# Shaping a nanobody interface against NTF2-related export protein 1

The starting design is a 121-residue nanobody (VHH) directed at bovine NTF2-related export protein 1. How it sits on the target is uncertain, because the modelling does not settle on a reliable placement. All structures and binding effects described here are predictions from computer-built complexes, not measurements.

Target sequence: ASVDFKTYVGQACRAAEEFVNVYYSTMDKRRRLLSRLYMGTATLVWNGNAVSGQESLSEFFEMLPSSEFQINVVDCQPVHDEATPSQTTVLVVICGTVKFEGNKQRDFNQNFILTAQASPSNTVWKIASDCFRFQDWAC

Starting nanobody: QGQLVESGGGLVQPGGSLRLSCADAGDTFRENAIAWYRQAPGKERELVARIKSDGDTYYADFVKGRFTISRDNAKSTLYLQMNSLKPEDTAMYYCARYELDRDILIATHYWGQGTRVTVSA

The predicted pose of the binder on its target:
């Protein structure tokens, strides 16, 4: 093979890490634009509750209090070709902390399935699936 | 409890105006985002305009410039001033209060019964 697995993962993850930086900066500083990072048919499961479609996601994010995210770990890898044979996709797993206004700081996990979108000049990554969960489950 | 009661709908000619009101009997009006939605026959309910507790507003593209959302926290009342009405604005208009679950940060809608707006010659 011309590219070993470690090299392949490294290349994919550089793009994913750049996406993650943009994502959380947008979430914290330009919340109105966040839904543009999602596919039109994207789905979110937020602490077990499903939100589907770009318009619903936009309203969901607008209703959240302002946030301050700190990202501790990002893991990523291309999804195996046999799982997504017709589309380049990347699994991204994120761990960190977040403080929403009015709430205590909380640990969270989030993961994305990113998919490549056609573009005349660049590969554009969009979120197809998103799962978010607070790890320190509030009582 | 916390019932929402819409009023102000009616029949109006194209180009006309209406002012919708939504009285919120709940005790959390000041703290919540609140919105107008509409549903035309055979169509899905769609967001018309929303106003947050801090006064920040959003308008759907189809109503931008013609409608104005406002709130009076002292009276616990939401308003929608509708100008330059078109036949395609004909729908049942609903007030919706967003109630945020502070544990999991999910906003759910609490709906009013609606008020009918008909725009026809």

Residues are numbered sequentially along each chain, without an antibody numbering scheme. Mutations are always in the binder, and each candidate is built from and compared with the current lead, the best design up to that point.

## The CDR3 loop

The first candidate carries Y98->N + I104->N + I106->V, all in CDR3, the third antigen-binding loop. None of the original residues has a known partner on the target. Predicted affinity following these mutations turns out about unchanged. The complex remains poorly defined, so contacts cannot explain the result, and the starting design stays the current lead.

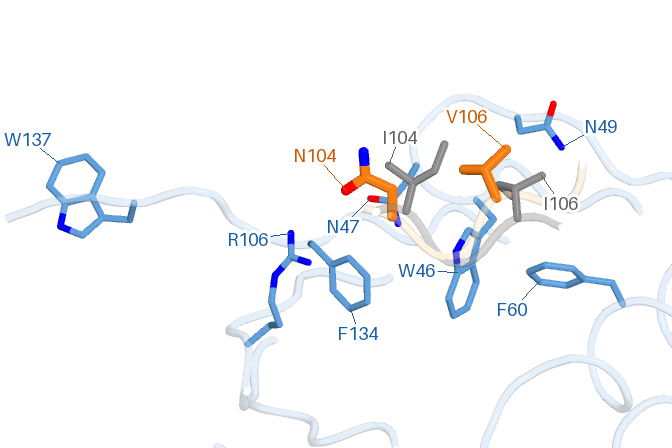
Binder mutations I104->N and I106->V, with old side chains in gray, new ones in orange and target residues, including W46, N47, N49 and W137, in blue. In every panel, a dashed line is a polar contact in that particular model; the text follows the consensus of the predictions, so the two can differ.

The next candidate, D103->R + I104->T + L105->G, reverses a charge and shrinks two hydrophobic residues, again at positions with no assignable contacts. Here the mutations lower predicted binding. There is still no dependable placement. Glycine may cost hydrophobic surface and loosen the loop, but its effect cannot be separated from the others.

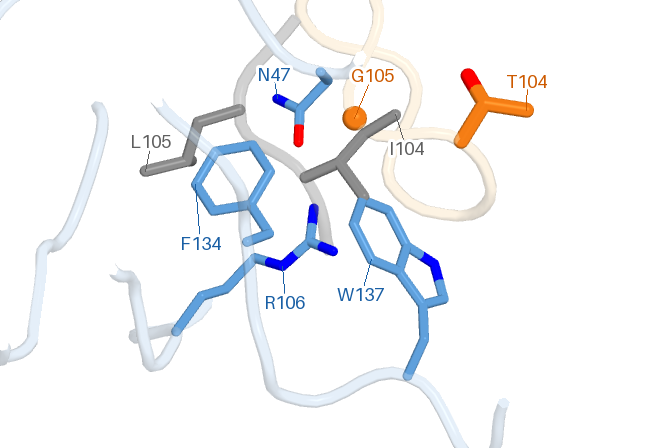
L105->G and I104->T near target N47, R106, F134 and W137, with the old binder laid onto the new pose.

Y98->D replaces an aromatic ring, whose partners are unknown, with a short acidic group. Modelled affinity for the target after this mutation is reduced. The result favors tyrosine over aspartate, although neither complex is defined well enough to show why.

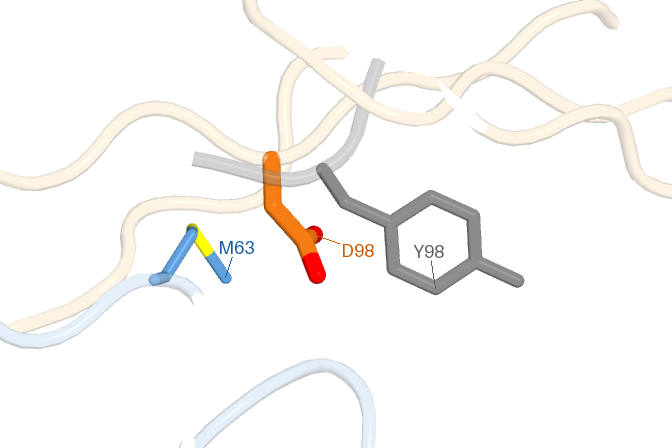
Y98->D beside target M63, with the old binder superimposed on the new pose.

L105->M exchanges a branched side chain, also without established contacts, for a longer and more flexible one. Judged against the current lead, it confers greatly improved predicted binding. The nanobody now takes up a definite position. Its M105 forms a backbone hydrogen bond to target W46 and nestles among target P65, F100, N103 and F134. Methionine probably reaches into this largely hydrophobic pocket in a way that leucine cannot. This candidate becomes the current lead.

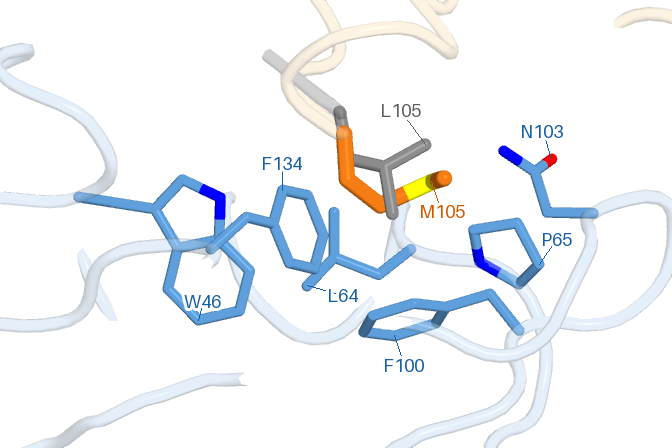
L105->M among target W46, L64, P65, F100, N103 and F134.

L100->I moves the branch point of a CDR3 side chain that rests against target P65. Computed affinity following the mutation turns out essentially unchanged. Isoleucine only grazes target M63 and P65. Elsewhere, binder L47, Y58 and R102 gain contacts while binder I106 leaves target N49, so gains and losses may cancel. Leucine stays.

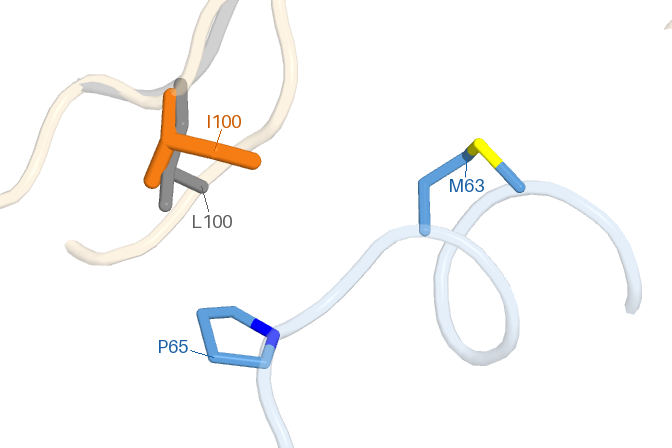
L100->I next to target M63 and P65.

## CDR2, CDR3 and the target helix

Y58->K + D101->N + A107->V spans two loops. Binder Y58 in CDR2 and D101 in CDR3 have no persistent partners, while A107 in CDR3 touches target M63. Here the combination raises predicted binding, and all three mutations pass into the current lead.

Binder K58 hydrogen-bonds to target S58 and forms salt bridges with E59 and E62 on the same helix. Binder V107 reaches target F60 and L64 as well as M63, whereas N101 stays unengaged. The binder's framework residue L47 settles against target E55 and E59, although some contacts disappear, including the salt bridge from binder K52 to target E62. Lysine plausibly suits the helix's acidic face and valine its hydrophobic patch, but neither can be credited alone.

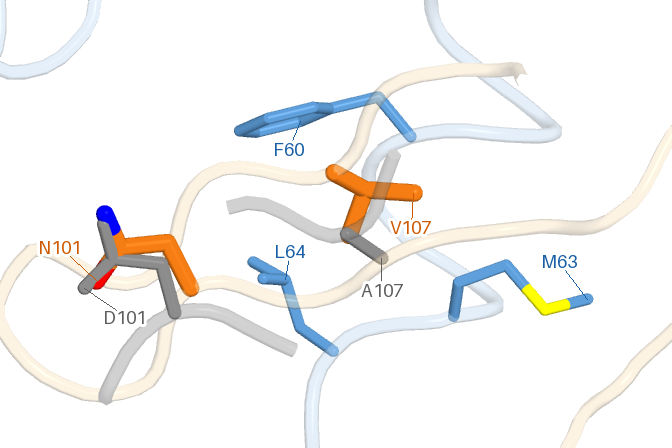
A107->V and D101->N, shown with target F60, M63 and L64.

Y98->F + I104->T + I106->V alters three CDR3 residues. Binder Y98 hydrogen-bonds to target E59 and lies against E59 and M63. Binder I104 touches target N47 and makes backbone hydrogen bonds to W46 and N47, while binder I106 meets target N49. Expected affinity after these mutations is reduced.

Phenylalanine preserves the packing but lacks the hydroxyl that bonds to E59. Threonine keeps the backbone bonds and shifts its packing to target W137, and valine still meets N49. Binder Y37 and H109 pick up bonds to target E59, while binder L47 loses its hold on the helix. The missing hydroxyl and framework contacts are possible causes, though no mutation is isolated.

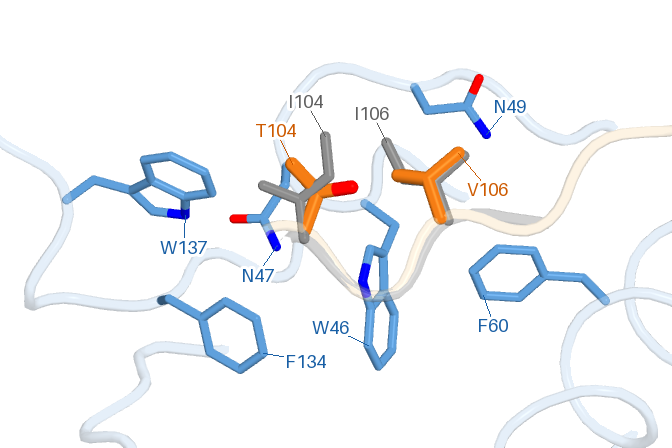
I104->T and I106->V with target W46, N47, N49, F60, F134 and W137.

R50->F + L100->W puts an aromatic residue into each of these loops. Binder R50, in CDR2, forms salt bridges with target E59 and E62 and leans on M63, while lying near the like-charged target R32. Binder L100 contacts target P65. Judged against the current lead, the pair confers sharply diminished binding in the prediction. The nanobody can no longer be placed reliably. Lost charge pairing is a likely contributor, and tryptophan may also crowd the surface around P65.

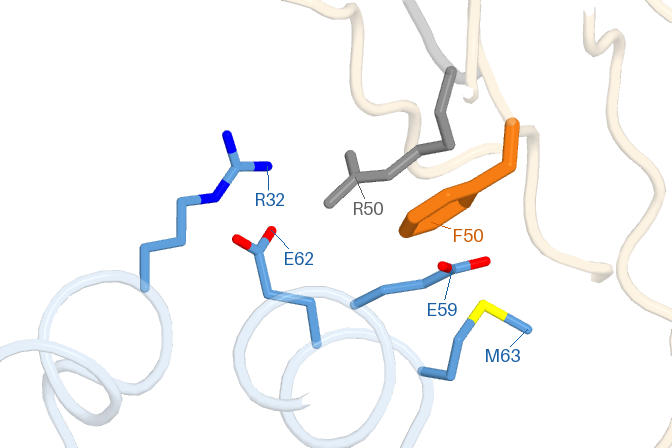
R50->F with target R32, E59, E62 and M63.

R50->I + I106->W replaces the same salt-bridging arginine and enlarges the residue that touches target N49. Predicted affinity following these mutations turns out lower. Binder I50 retains only the contact with target M63, while W106 spreads across target W46, N49, V51 and F60. Binder L47 again leaves the helix, and K52 approaches the positive charge of target R32. The broader hydrophobic contact apparently fails to make up for these changes.

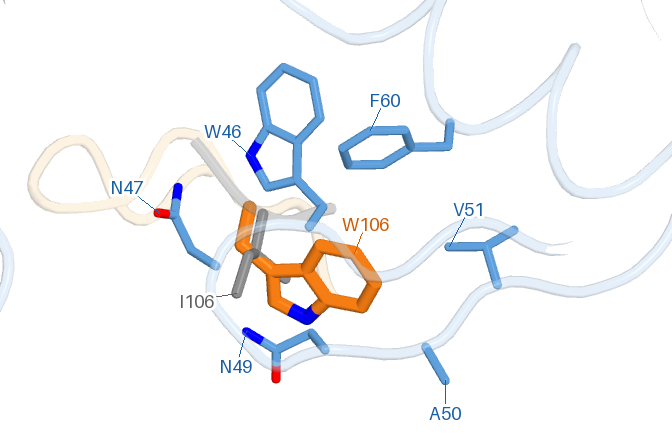
I106->W with target W46, N47, N49, A50, V51 and F60.

T57->I + K58->Y changes neighbors in CDR2. Binder T57 makes a backbone hydrogen bond to target R32, and K58 engages target S58, E59 and E62. Here the mutations lower modelled binding. Neither new residue holds a lasting contact, and binder L47 disengages, although K52 regains its bridge to target E62. This supports a role for lysine at position 58, with the caution that position 57 changes too.

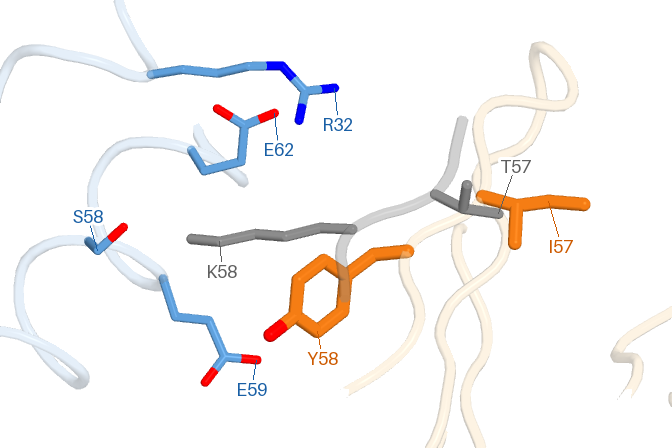
K58->Y and T57->I near target R32, S58, E59 and E62.

## The middle of CDR3 and the surrounding contacts

D103->R + I104->T acts where CDR3 meets the target's strands. Binder D103 makes a backbone hydrogen bond to target R106, while I104 has backbone bonds to target W46 and N47 and rests on N47. Predicted affinity after the pair is improved, and this candidate becomes the current lead.

The backbone bonds persist, and both new residues lie against target W137. Arginine's long side chain and flat charged tip often pair well with tryptophan, which may explain the gain. Both mutations appeared earlier alongside L105->G in a candidate that fared worse, so a losing combination need not condemn each of its parts.

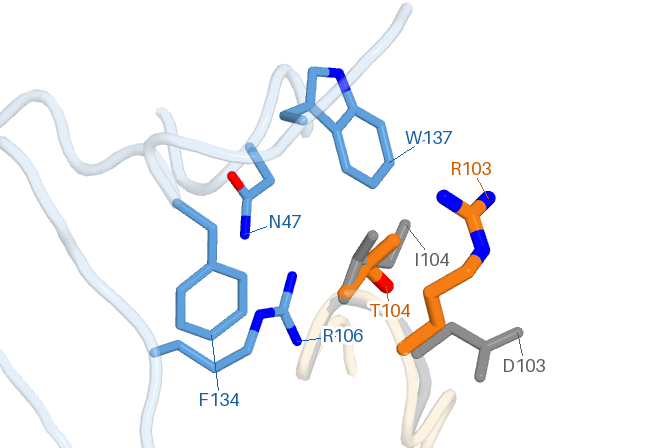
I104->T and D103->R with target N47, R106, F134 and W137.

K58->Y + T104->W + V107->H introduces three rings. Binder K58 pairs with the acidic helix, T104 touches target W137 alongside its backbone bonds, and V107 sits against target F60 and M63. Judged against the current lead, the set confers diminished computed binding.

Tyrosine only brushes target E55 and E59. Tryptophan keeps the backbone bonds but trades target W137 for N47, and histidine retains M63 without F60. Binder R50 loses its bridge to target E62 as K52 gains one, and binder D56 and D61 come near target E62 and E55, respectively. Poorer charge matching and thinner packing may both contribute.

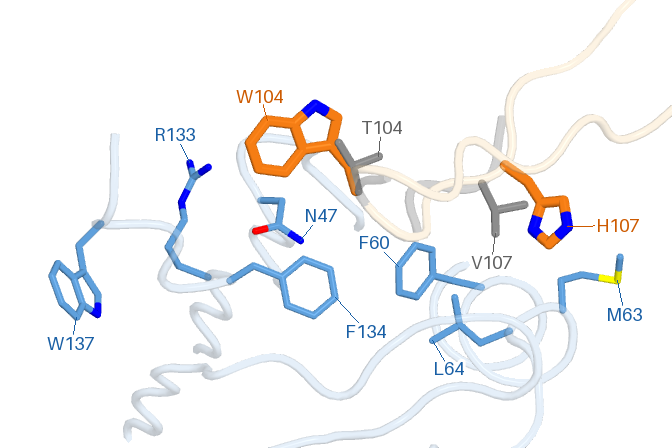
T104->W and V107->H with target residues including N47, F60, M63 and W137.

R50->H + Y98->L changes two residues that lean on target M63. Binder R50 also bridges to target E59 and E62, and Y98 hydrogen-bonds to E59. Expected affinity following these mutations turns out far lower. No trustworthy arrangement remains to inspect. Histidine is shorter than arginine and mostly neutral, and leucine has no hydroxyl, so the pair probably weakens the polar grip on the helix.

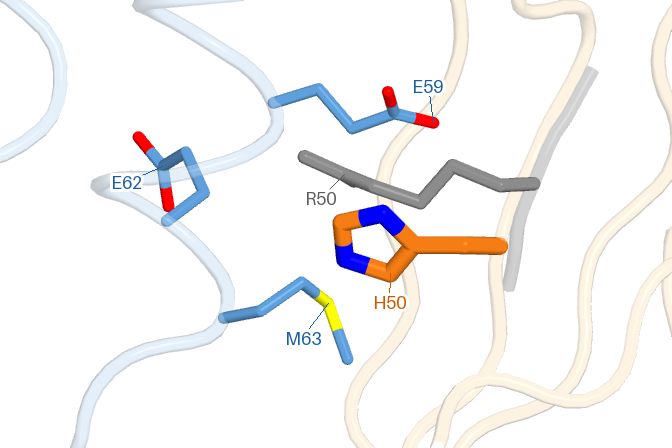
R50->H beside target E59, E62 and M63.

R50->F + M105->S alters both the arginine on the helix and the methionine lodged among target W46, P65, F100, N103 and F134. Here the mutations lower predicted binding severely, and the nanobody's position becomes uncertain. Phenylalanine cannot form salt bridges, and serine is presumably too small and polar for the pocket. How the loss divides between them is unknown.

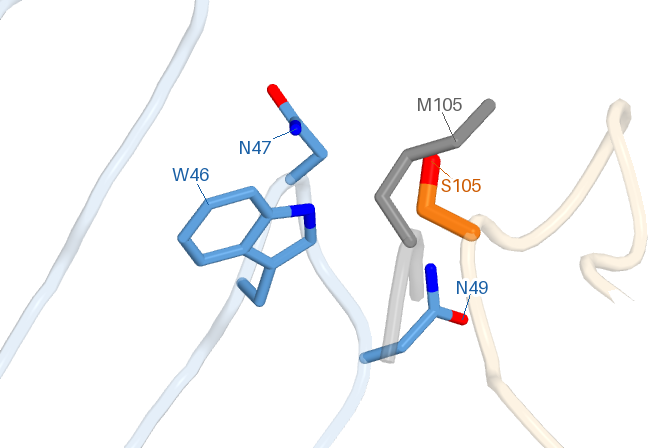
M105->S near target W46, N47 and N49, with the old binder overlaid on the new pose.

R102->K conserves the charge of a CDR3 residue that hydrogen-bonds to the backbone of target E101 and makes a backbone bond to target N103. Modelled affinity after this mutation is about unchanged. Lysine keeps the N103 bond and loses the one to E101. New contacts from binder T57 to target R32 and from binder R103 to target A138 may compensate. The current lead keeps its arginine.

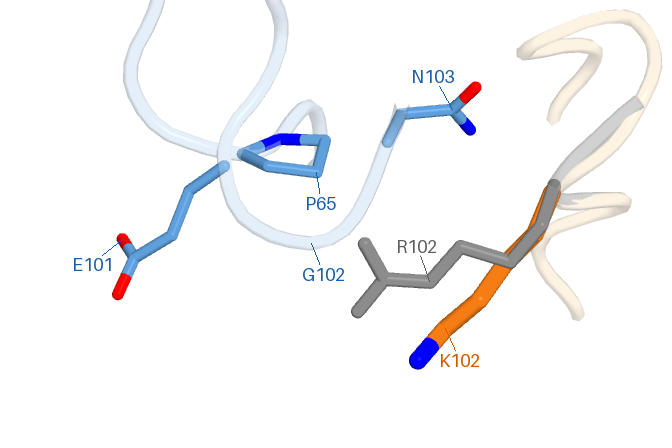
R102->K with target P65, E101, G102 and N103.

## The whole interface

The best design overall carries Y58->K + D101->N + D103->R + I104->T + L105->M + A107->V. It is predicted to bind far better than the start, and its interface is modelled with confidence.

Final nanobody: QGQLVESGGGLVQPGGSLRLSCADAGDTFRENAIAWYRQAPGKERELVARIKSDGDTKYADFVKGRFTISRDNAKSTLYLQMNSLKPEDTAMYYCARYELNRRTMIVTHYWGQGTRVTVSA

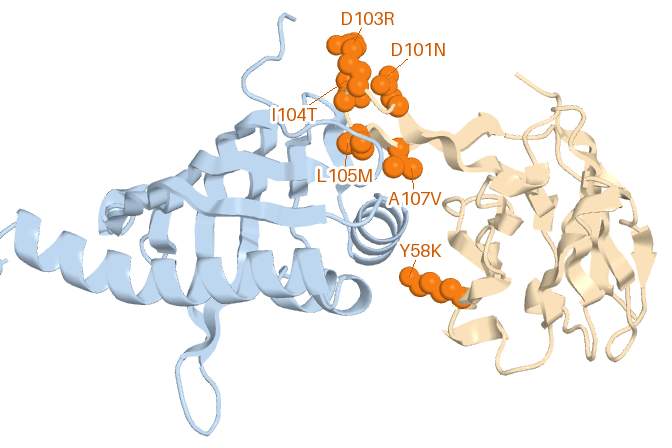
The final complex, with the target in pale blue, the binder in pale orange and side chains that differ from the start as orange spheres.

The predictions favor a binder that fills the pocket formed by target W46, P65, F100 and F134. Flexible, hydrophobic methionine at binder position 105 has the clearest support, since it gives a large predicted gain by itself. Beside it, the favored pair R103 and T104 covers target W137 while preserving backbone bonds to target R106, W46 and N47.

On the helix, the predictions favor positive side chains at binder positions 50 and 58 facing target E59 and E62, with a tyrosine at 98 bonding to E59. A compact hydrophobic residue at binder position 107 suits target F60 and M63, and the binder's framework L47 adds contact with target E55 and E59. These preferences rest mostly on combined mutations.

Conservative exchanges at binder positions 100 and 102 make little computed difference. The changes to avoid are those that accompany predicted losses: removing the positive charge at 50 or 58, giving up the tyrosine's hydrogen bond at 98, shrinking 105 to glycine or serine, and adding bulky rings while sacrificing salt bridges to the helix.